Researcher: A serine at the start of a helix marks the binding site on our target, an anti-sigma factor antagonist from Pseudomonadota. The binder is a nanobody, numbered sequentially along its chain.

The target is: MKLNHKDFNGARLVTVCEDRIDAVCAIQFKDEMRKLTDEGPNRVVLDMSQVQFLDSSGLGAVVAVLKAKKSEQSLELASLQPAVHKVFRLTRMDTVFSIHDDATAAIESVANAS

The starting binder is: DVQLVESGGGLVQAGGSLRLSCAASGFTISTAFLYWGRQAPGKGREWVSFIFSEVDFSAYASSVKGRFTISRDNAKNTLYLQMNNLKPEDTALYYCAKVTIRETEITESWGQGTQVTVSS

Predicted starting complex, target first:
């Protein structure tokens, strides 16, 4: 599981550089994300634009990262492909996460004023 | 095959408590995405609470947060919903469901439900 990150405007943009988050990589995804959320800015935006496939373990891994964050931190999702976004909507996980249409816009916005 | 059997419903006065049980067979709840839903008369289905058992993470609908608690007993392969401070608007058929996501496709398996009726 490959994750890239960049800090900008008081936030950390984490990019999933894989086309899937599934049972094969769920543990590594959780471990890498915890390292990236345990340090750096309190606001983390997860860019999922490359992710085409998600299974139950993959969704669980994303939720586990949200559960592990500190109370002063936020984990936000961005650029979900339509099929992946539908999974979040039908499972009601869209009520648990803040989901942005575009990761770059979310990071560049001051206080999400756009 | 996956089977979910709910129990513990009944008639209770407003302010009272009930604990619902969902006995699971055909799969292990410790690695499952499970939720409680409800359907009030003449209304659509509403999710109430879910648990990702493998990561021990749970969340609640805003209408029940602070009053309801989802939990599990892995040894009994059973999911629970503790409902406190019940209100008449909590009256519904309560069901548990297993969610499976494979290749971004969602499949749900659910039980027949257990009726909860809250009188004022």
């Amino acid at each position: 599981m490959k994750l890239n990150h960049k800090d900008f405007n008081g936030a950390r943009l984490v990019t999933v550089c894989e086309d899937r988050i599934d049972a094969v990589c769920a543990i590594q995804f959780k471990d890498e994300m915890r390292k990236l959320t345990d340090e750096g800015p309190n606001r983390v935006v997860l860019d999922m634009s490359q992710v085409q496939f998600l299974d139950s373990s993959g969704l669980g891994a994303v939720v586990a990262v949200l559960k592990a964050k500190k109370s002063e931190q936020s984990l936000e999702l961005a650029s979900l492909q339509p099929a992946v976004h539908k999974v979040f909507r039908l499972t009601r996980m869209d009520t648990v996460f803040s989901i942005h249409d575009d990761a770059t816009a979310a990071i560049e916005s001051v206080a999400n004023a756009s | 095959d996956v089977q979910l059997v709910e129990s513990g419903g009944g008639l209770v006065q407003a302010g009272g408590s009930l604990r619902l049980s969902c006995a699971a067979s055909g799969f292990t709840i410790s690695t499952a995405f499970l939720y409680w839903g409800r359907q009030a008369p003449g209304k659509g289905r509403e999710w109430v609470s879910f648990i990702f058992s493998e990561v021990d993470f749970s969340a609640y609908a805003s209408s029940v947060k602070g009053r309801f608690t989802i939990s599990r007993d892995n040894a009994k392969n059973t999911l629970y919903l503790q409902m406190n401070n019940l209100k008449p608007e909590d009256t519904a058929l309560y069901y548990c469901a297993k969610v499976t996501i494979r290749e971004t496709e969602i499949t749900e398996s659910w039980g027949q439900g257990t009726q909860v009726t809250v009188s004022s």

How do they meet?

Modeller: Every structure and binding effect here, however believable, is computed rather than measured. The binder's CDR3 lays Ile101 against that serine, target Ser56, with Thr104 and Val87's other neighbour on the binder, Ile106, along a nearby target helix. Binder Phe33 in CDR1 and Phe50, Phe52 and Phe57 in CDR2 cover a hydrophobic patch that includes target Leu59, Val63 and Met93.

Researcher: Each step is compared with the incumbent, the best design so far. Rate I106V as a modification to binding.

Modeller: Beneficial, by prediction, so it is carried forward. Valine touches target Val87 and Leu90 just as isoleucine does, with one carbon fewer. The contacts don't explain the gain.

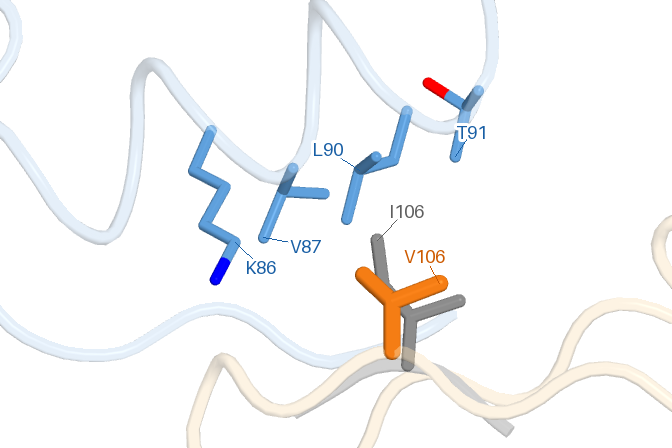
I106V beside target Val87 and Leu90, with the old side chain gray, the new one orange and target residues blue. In every panel, a dashed line is a polar contact in that particular model; only those that persist from model to model count as bonds in the text.

Researcher: Would the F50S/F52G variant outcompete the incumbent?

Modeller: No, it is expected to lose. In CDR2, Ser50 trades packing against target Met93 and Val96 for a hydrogen bond to the backbone of target Thr91, while Gly52 gives up target Leu59, Gly60 and Val63. The binder shifts. Lost hydrophobic cover is the likely cause, though the blame can't be divided between the substitutions.

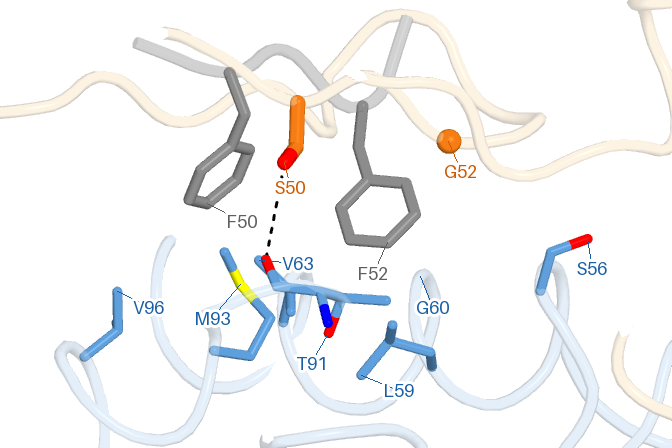
F50S/F52G with target Leu59, Val63, Thr91, Met93 and Val96.

Researcher: Does I101F help, hurt, or do neither?

Modeller: It hurts predicted binding. The ring still meets target Ser56, Leu59, Val87 and Thr91, but isoleucine's backbone hydrogen bonds with target Ser56 disappear. Its bulk may push the CDR3 main chain out of place.

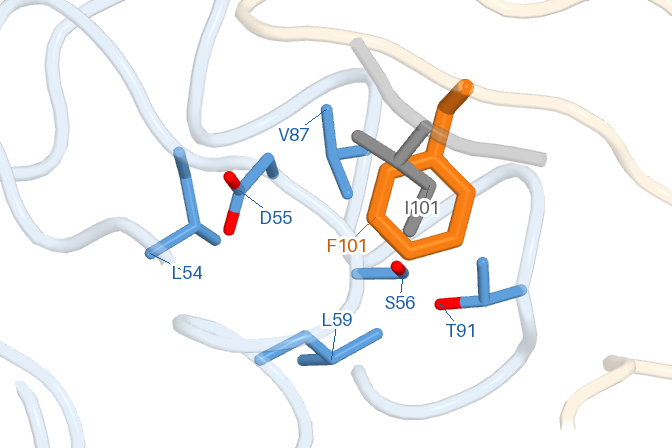
I101F among target Ser56, Leu59, Val87 and Thr91.

Researcher: Any binding penalty or bonus from T104M?

Modeller: Neither is predicted, so the incumbent stays. Threonine hydrogen-bonds to the target backbone at Gln52 and Leu54. Methionine loses those bonds, and binder Glu103 loses its salt bridge to target Arg20, but new packing against target Phe53 and Leu54 may compensate.

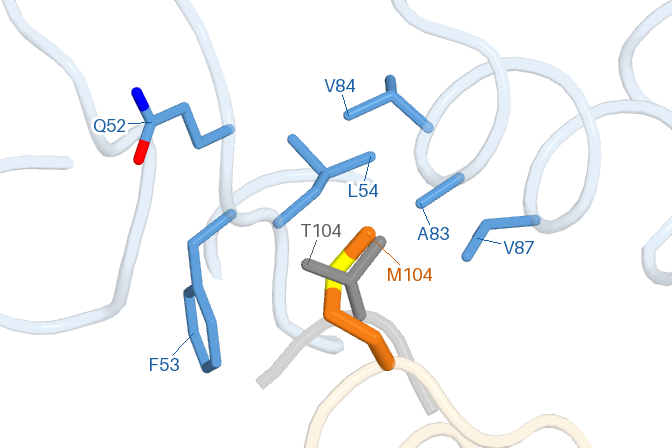
T104M beside target Gln52, Phe53, Leu54 and Val84.

Researcher: Classify the effect of F52S on affinity: enhancing, neutral, or detrimental?

Modeller: Detrimental, as modelled. Phenylalanine lies across target Leu59, Gly60 and Val63, whereas serine only grazes target Ser56 and Gly60, and the binder moves. A small polar group seems a poor match for this nonpolar helix face.

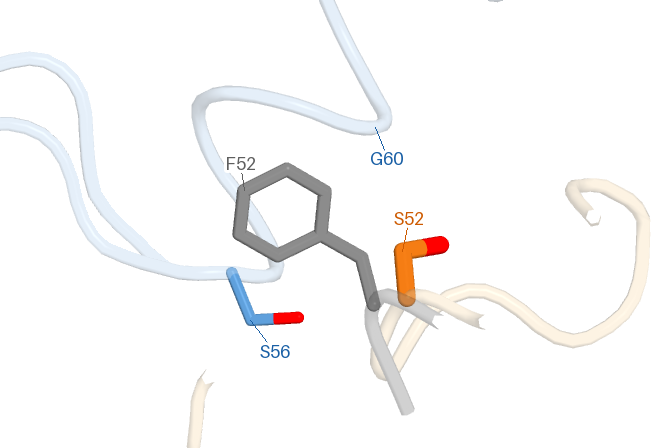
F52S near target Ser56 and Gly60, with the old binder laid onto the new pose.

Researcher: If the binder carried F33S, would its binding get stronger?

Modeller: No, computed binding stays about the same, and Phe33 is retained. Serine gives up the CDR1 ring's contacts with target Leu59, Thr91 and Met93. Why that costs nothing here is unclear from the contacts.

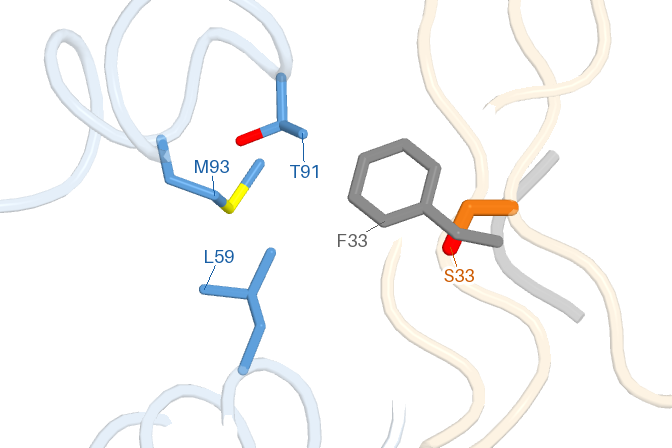
F33S with target Leu59, Thr91 and Met93.

Researcher: How does I101Y rate as a modification?

Modeller: Very harmful, the prediction says. Isoleucine nestles between target Ser56, Leu59 and Val87, but the tyrosine variant can't be placed reliably, so its contacts are unknown. Together with I101F, it suggests that an aromatic ring fits this spot badly.

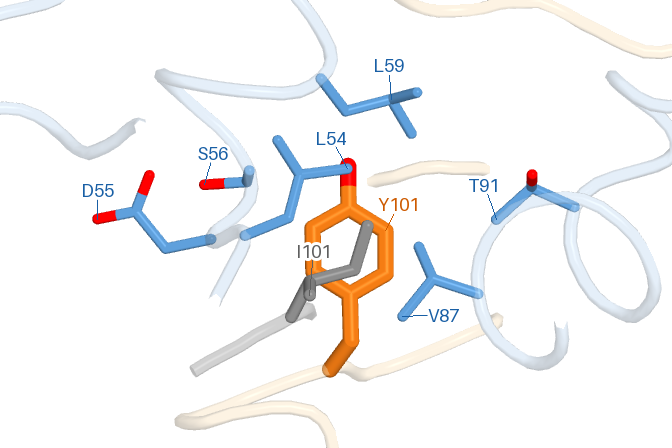
I101Y with target Ser56, Leu59, Val87 and Thr91.

Researcher: Would F52I outcompete the incumbent for the target?

Modeller: Yes, it is predicted to, and it joins I106V in the incumbent. Isoleucine keeps target Leu59 and Gly60 but releases Val63. The binder resettles: its Thr31 forms a backbone hydrogen bond with target Ser56, and its Phe33 reaches target Leu54 and Asp55, while its Asp56 loses a salt bridge to target Lys67. Given serine's result, this position seems to suit something smaller than a ring but still hydrophobic.

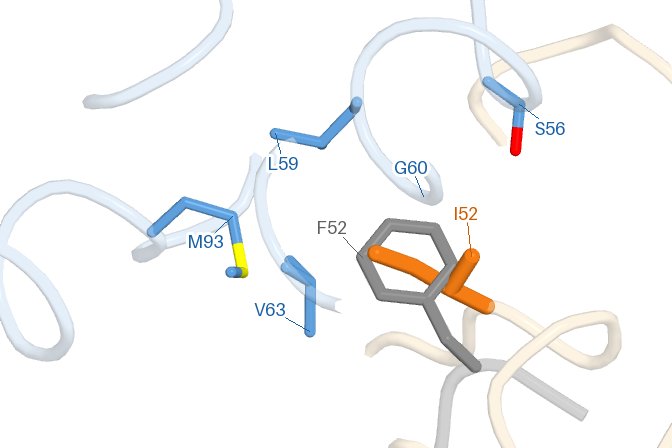
F52I beside target Leu59, Gly60 and Val63.

Researcher: Rate F57Y: helps, hurts, or neutral?

Modeller: It hurts, in the model. This CDR2 phenylalanine rests against target Val63, Met93 and Val96. Tyrosine keeps only Met93 of these and hydrogen-bonds to the backbone of target Thr91. Satisfying the hydroxyl probably costs more in nonpolar packing than the bond returns.

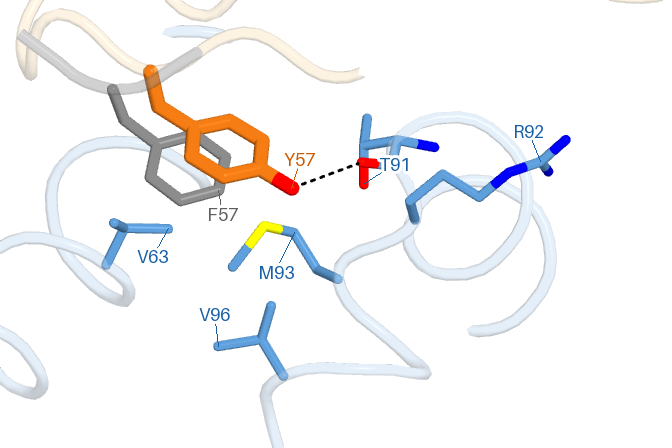
F57Y among target Val63, Thr91, Met93 and Val96.

Researcher: Does S53V bring a binding penalty or a bonus?

Modeller: No computed penalty, and no bonus either, so it isn't adopted at this step. Neither side chain at this CDR2 position holds a contact with the target. The binder shifts, regaining the salt bridge to target Lys67 but losing its Thr31 bond to target Ser56, apparently an even exchange.

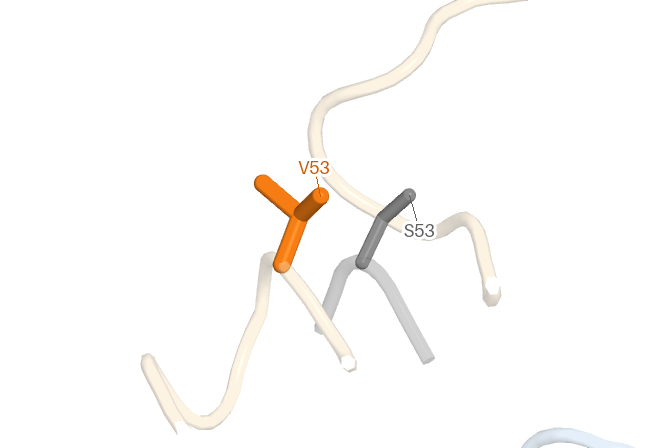
S53V, with no target residue close enough to be drawn.

Researcher: Is F33G enhancing, neutral, or detrimental for affinity?

Modeller: Detrimental, by prediction. In this incumbent the ring spans target Leu54, Asp55, Ser56, Leu59, Val87 and Thr91. Glycine holds none of them, and the binder repositions. Serine is tolerated alongside binder Phe52, so the ring may matter more once Ile52 is present, though glycine's flexibility could also contribute.

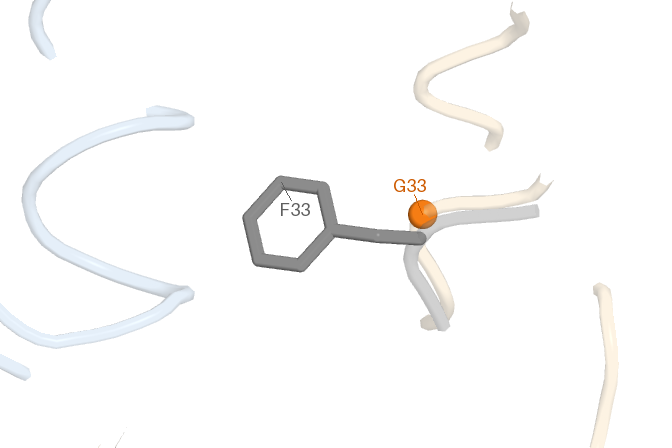
F33G, with the old binder laid onto the new pose and no target residue near enough to draw.

Researcher: With V106F, would binding get stronger?

Modeller: No, it is expected to weaken. Valine now sits against target Ala83 and Lys86, whereas phenylalanine lies farther along, at target Leu90 and Thr91. The binder moves, and its Phe33 leaves target Leu54 and Asp55. Since valine also beats isoleucine, a compact side chain seems to fit best.

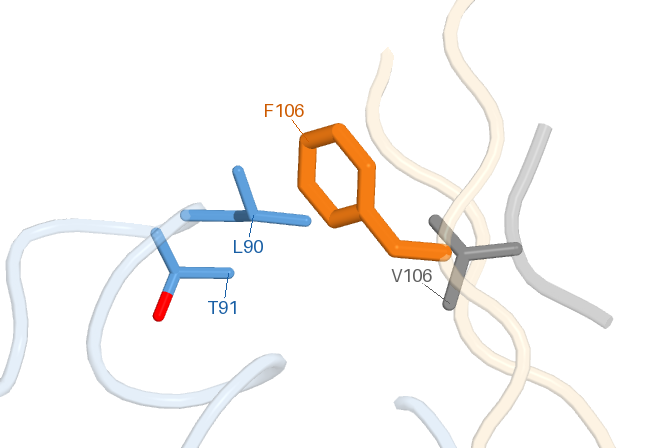
V106F beside target Leu90 and Thr91, with the old binder laid onto the new pose.

Researcher: Rate S30Q as a change to binding.

Modeller: Neutral, as modelled, so the incumbent stands. Serine and glutamine alike only brush target Ser56 and Ser57. This CDR1 position lies at the rim, where extra length seems to find nothing to hold.

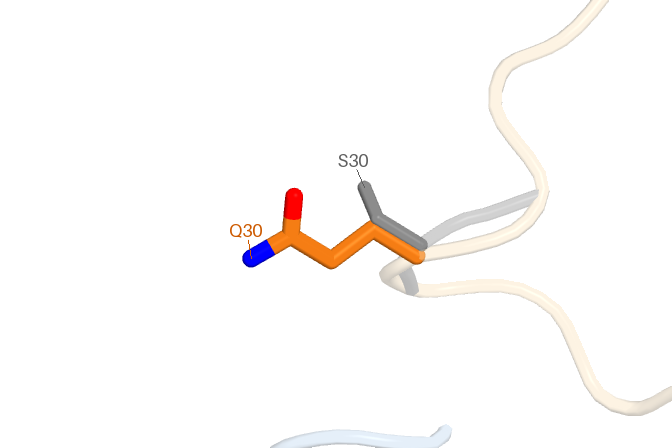
S30Q, with no target residue within drawing distance.

Researcher: Would S53V/E108F outcompete the incumbent?

Modeller: Yes, by a wide predicted margin, and both substitutions are carried forward. Binder Val53, like the serine, makes no lasting contact. In CDR3, Glu108 rests against target Leu90, which Phe108 merely skims. The binder reorients, so its Tyr35 meets target Thr91 and hydrogen-bonds to that backbone, and its Phe50 reaches target Arg92, while its Thr31 bond to target Ser56 goes. S53V alone is neutral, which points to E108F, by itself or in concert with the valine. The new ring's own contact doesn't explain so large a gain.

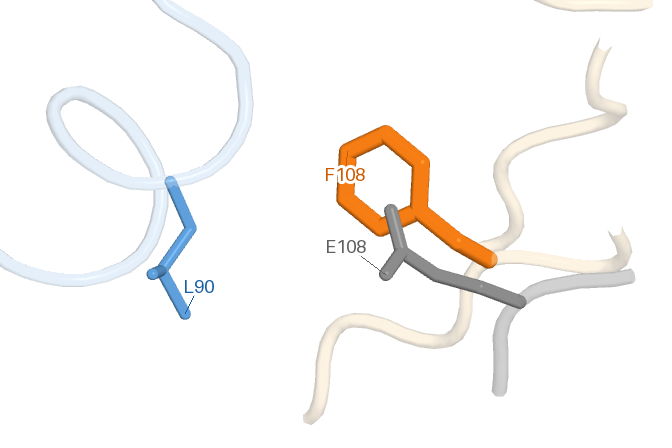
E108F near target Leu90, with the old binder laid onto the new pose.

Researcher: Does F33V help, hurt, or leave things level?

Modeller: It hurts computed binding. Phenylalanine now covers target Ser56, Leu59 and Met93, and valine keeps none of those contacts. As with glycine, the likely problem is reach, which being hydrophobic doesn't replace.

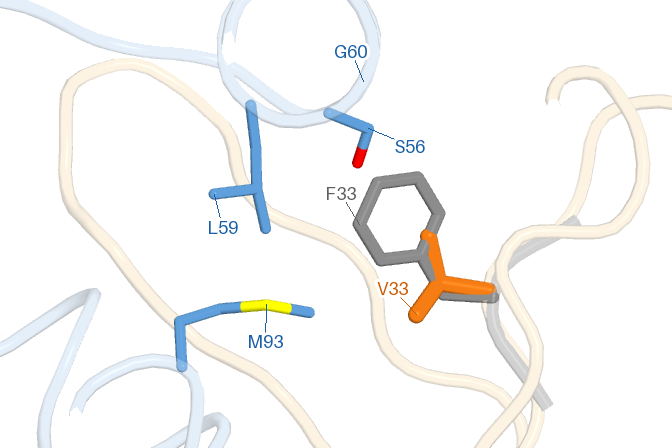
F33V with target Ser56, Leu59, Gly60 and Met93.

Researcher: Any penalty or bonus from V53G/T104N?

Modeller: Neither is expected, and the pair isn't kept. Binder position 53 stays clear of the target. Asn104 preserves threonine's packing against target Phe53, Ala83 and Val87 and adds hydrogen bonds to the target backbone at Gln52 and Leu54. Elsewhere the salt bridge to target Lys67 is lost, so gains and losses may cancel.

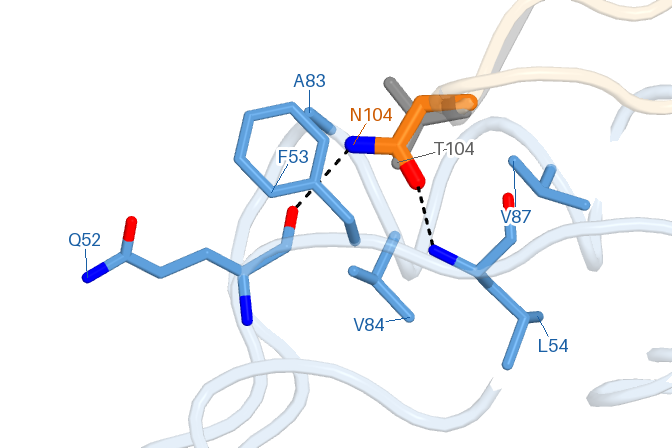
T104N beside target Gln52, Phe53, Leu54 and Val87.

Researcher: How would you classify the effect of T28S on affinity?

Modeller: Neutral, in the prediction, so threonine stays. Neither residue at this CDR1 position engages the target steadily. Binder Phe57 picks up a contact with target Lys67, to no evident benefit.

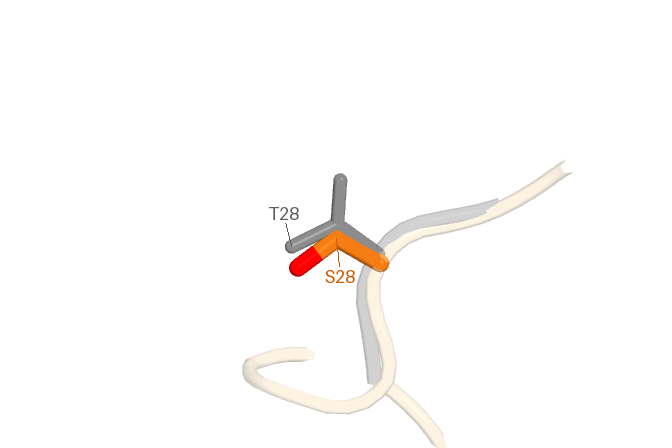
T28S, with no target residue near enough to show.

Researcher: If the binder carried E54S, would it bind more strongly?

Modeller: No, modelled binding is about the same, and the incumbent holds. This CDR2 glutamate has no stable partner on the target, nor does serine, so removing the charge presumably changes little.

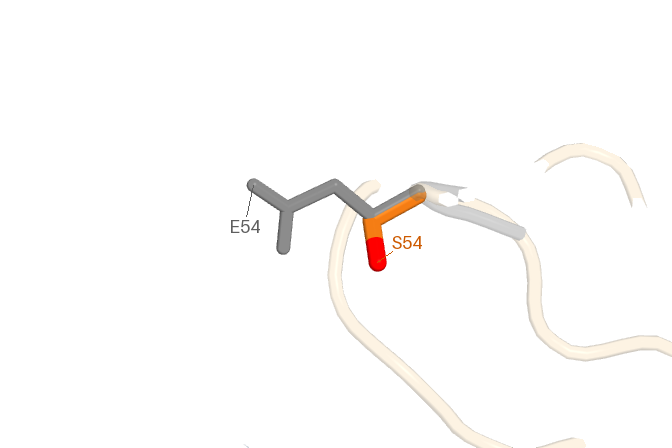
E54S, with no target residue close enough to appear.

Researcher: Which design ranks best overall?

Modeller: The one carrying F52I/S53V/I106V/E108F. It is predicted to bind far better than the start, and its interface is modelled with confidence.

Its sequence is: DVQLVESGGGLVQAGGSLRLSCAASGFTISTAFLYWGRQAPGKGREWVSFIIVEVDFSAYASSVKGRFTISRDNAKNTLYLQMNNLKPEDTALYYCAKVTIRETEVTFSWGQGTQVTVSS

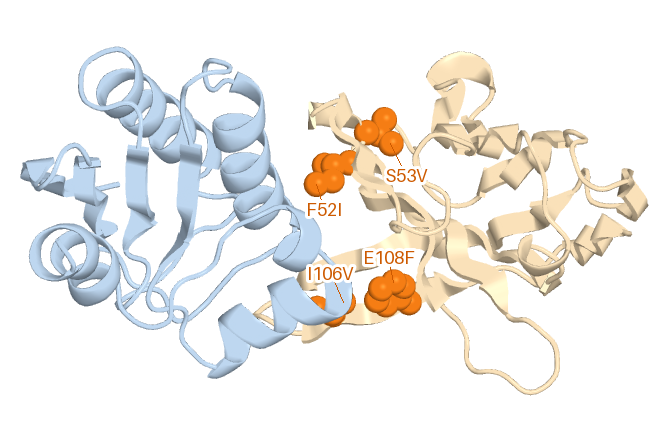
The whole final complex, with the target pale blue, the binder pale orange and the side chains that differ from the start as orange spheres.

Researcher: What does this target want from a binder?

Modeller: The predictions favor hydrophobic side chains of the proper size against its helices. On the binder, that means isoleucine at 101, between target Leu59 and Val87 with its backbone bonded to target Ser56, isoleucine at 52, by target Val63 and Met93, and compact valine at 106, by target Val87 and Leu90. They favor phenylalanine at binder position 57, at 33 once Ile52 is present, and perhaps at 50, which is changed only in a pair. They also prefer phenylalanine to glutamate at 108, at least alongside binder Val53.

The polar edges look more forgiving. Binder position 104 accepts either hydrogen bonding or packing along the target's loop, and the salt bridges to target Arg20 and Lys67 can each be lost without a net predicted cost. The substitutions at binder positions 28, 30 and 54 make little difference. What the predictions disfavor is an aromatic ring at 101 or 106, a small polar residue at 52, a hydroxyl on the ring at 57, and a short side chain at 33 alongside Ile52.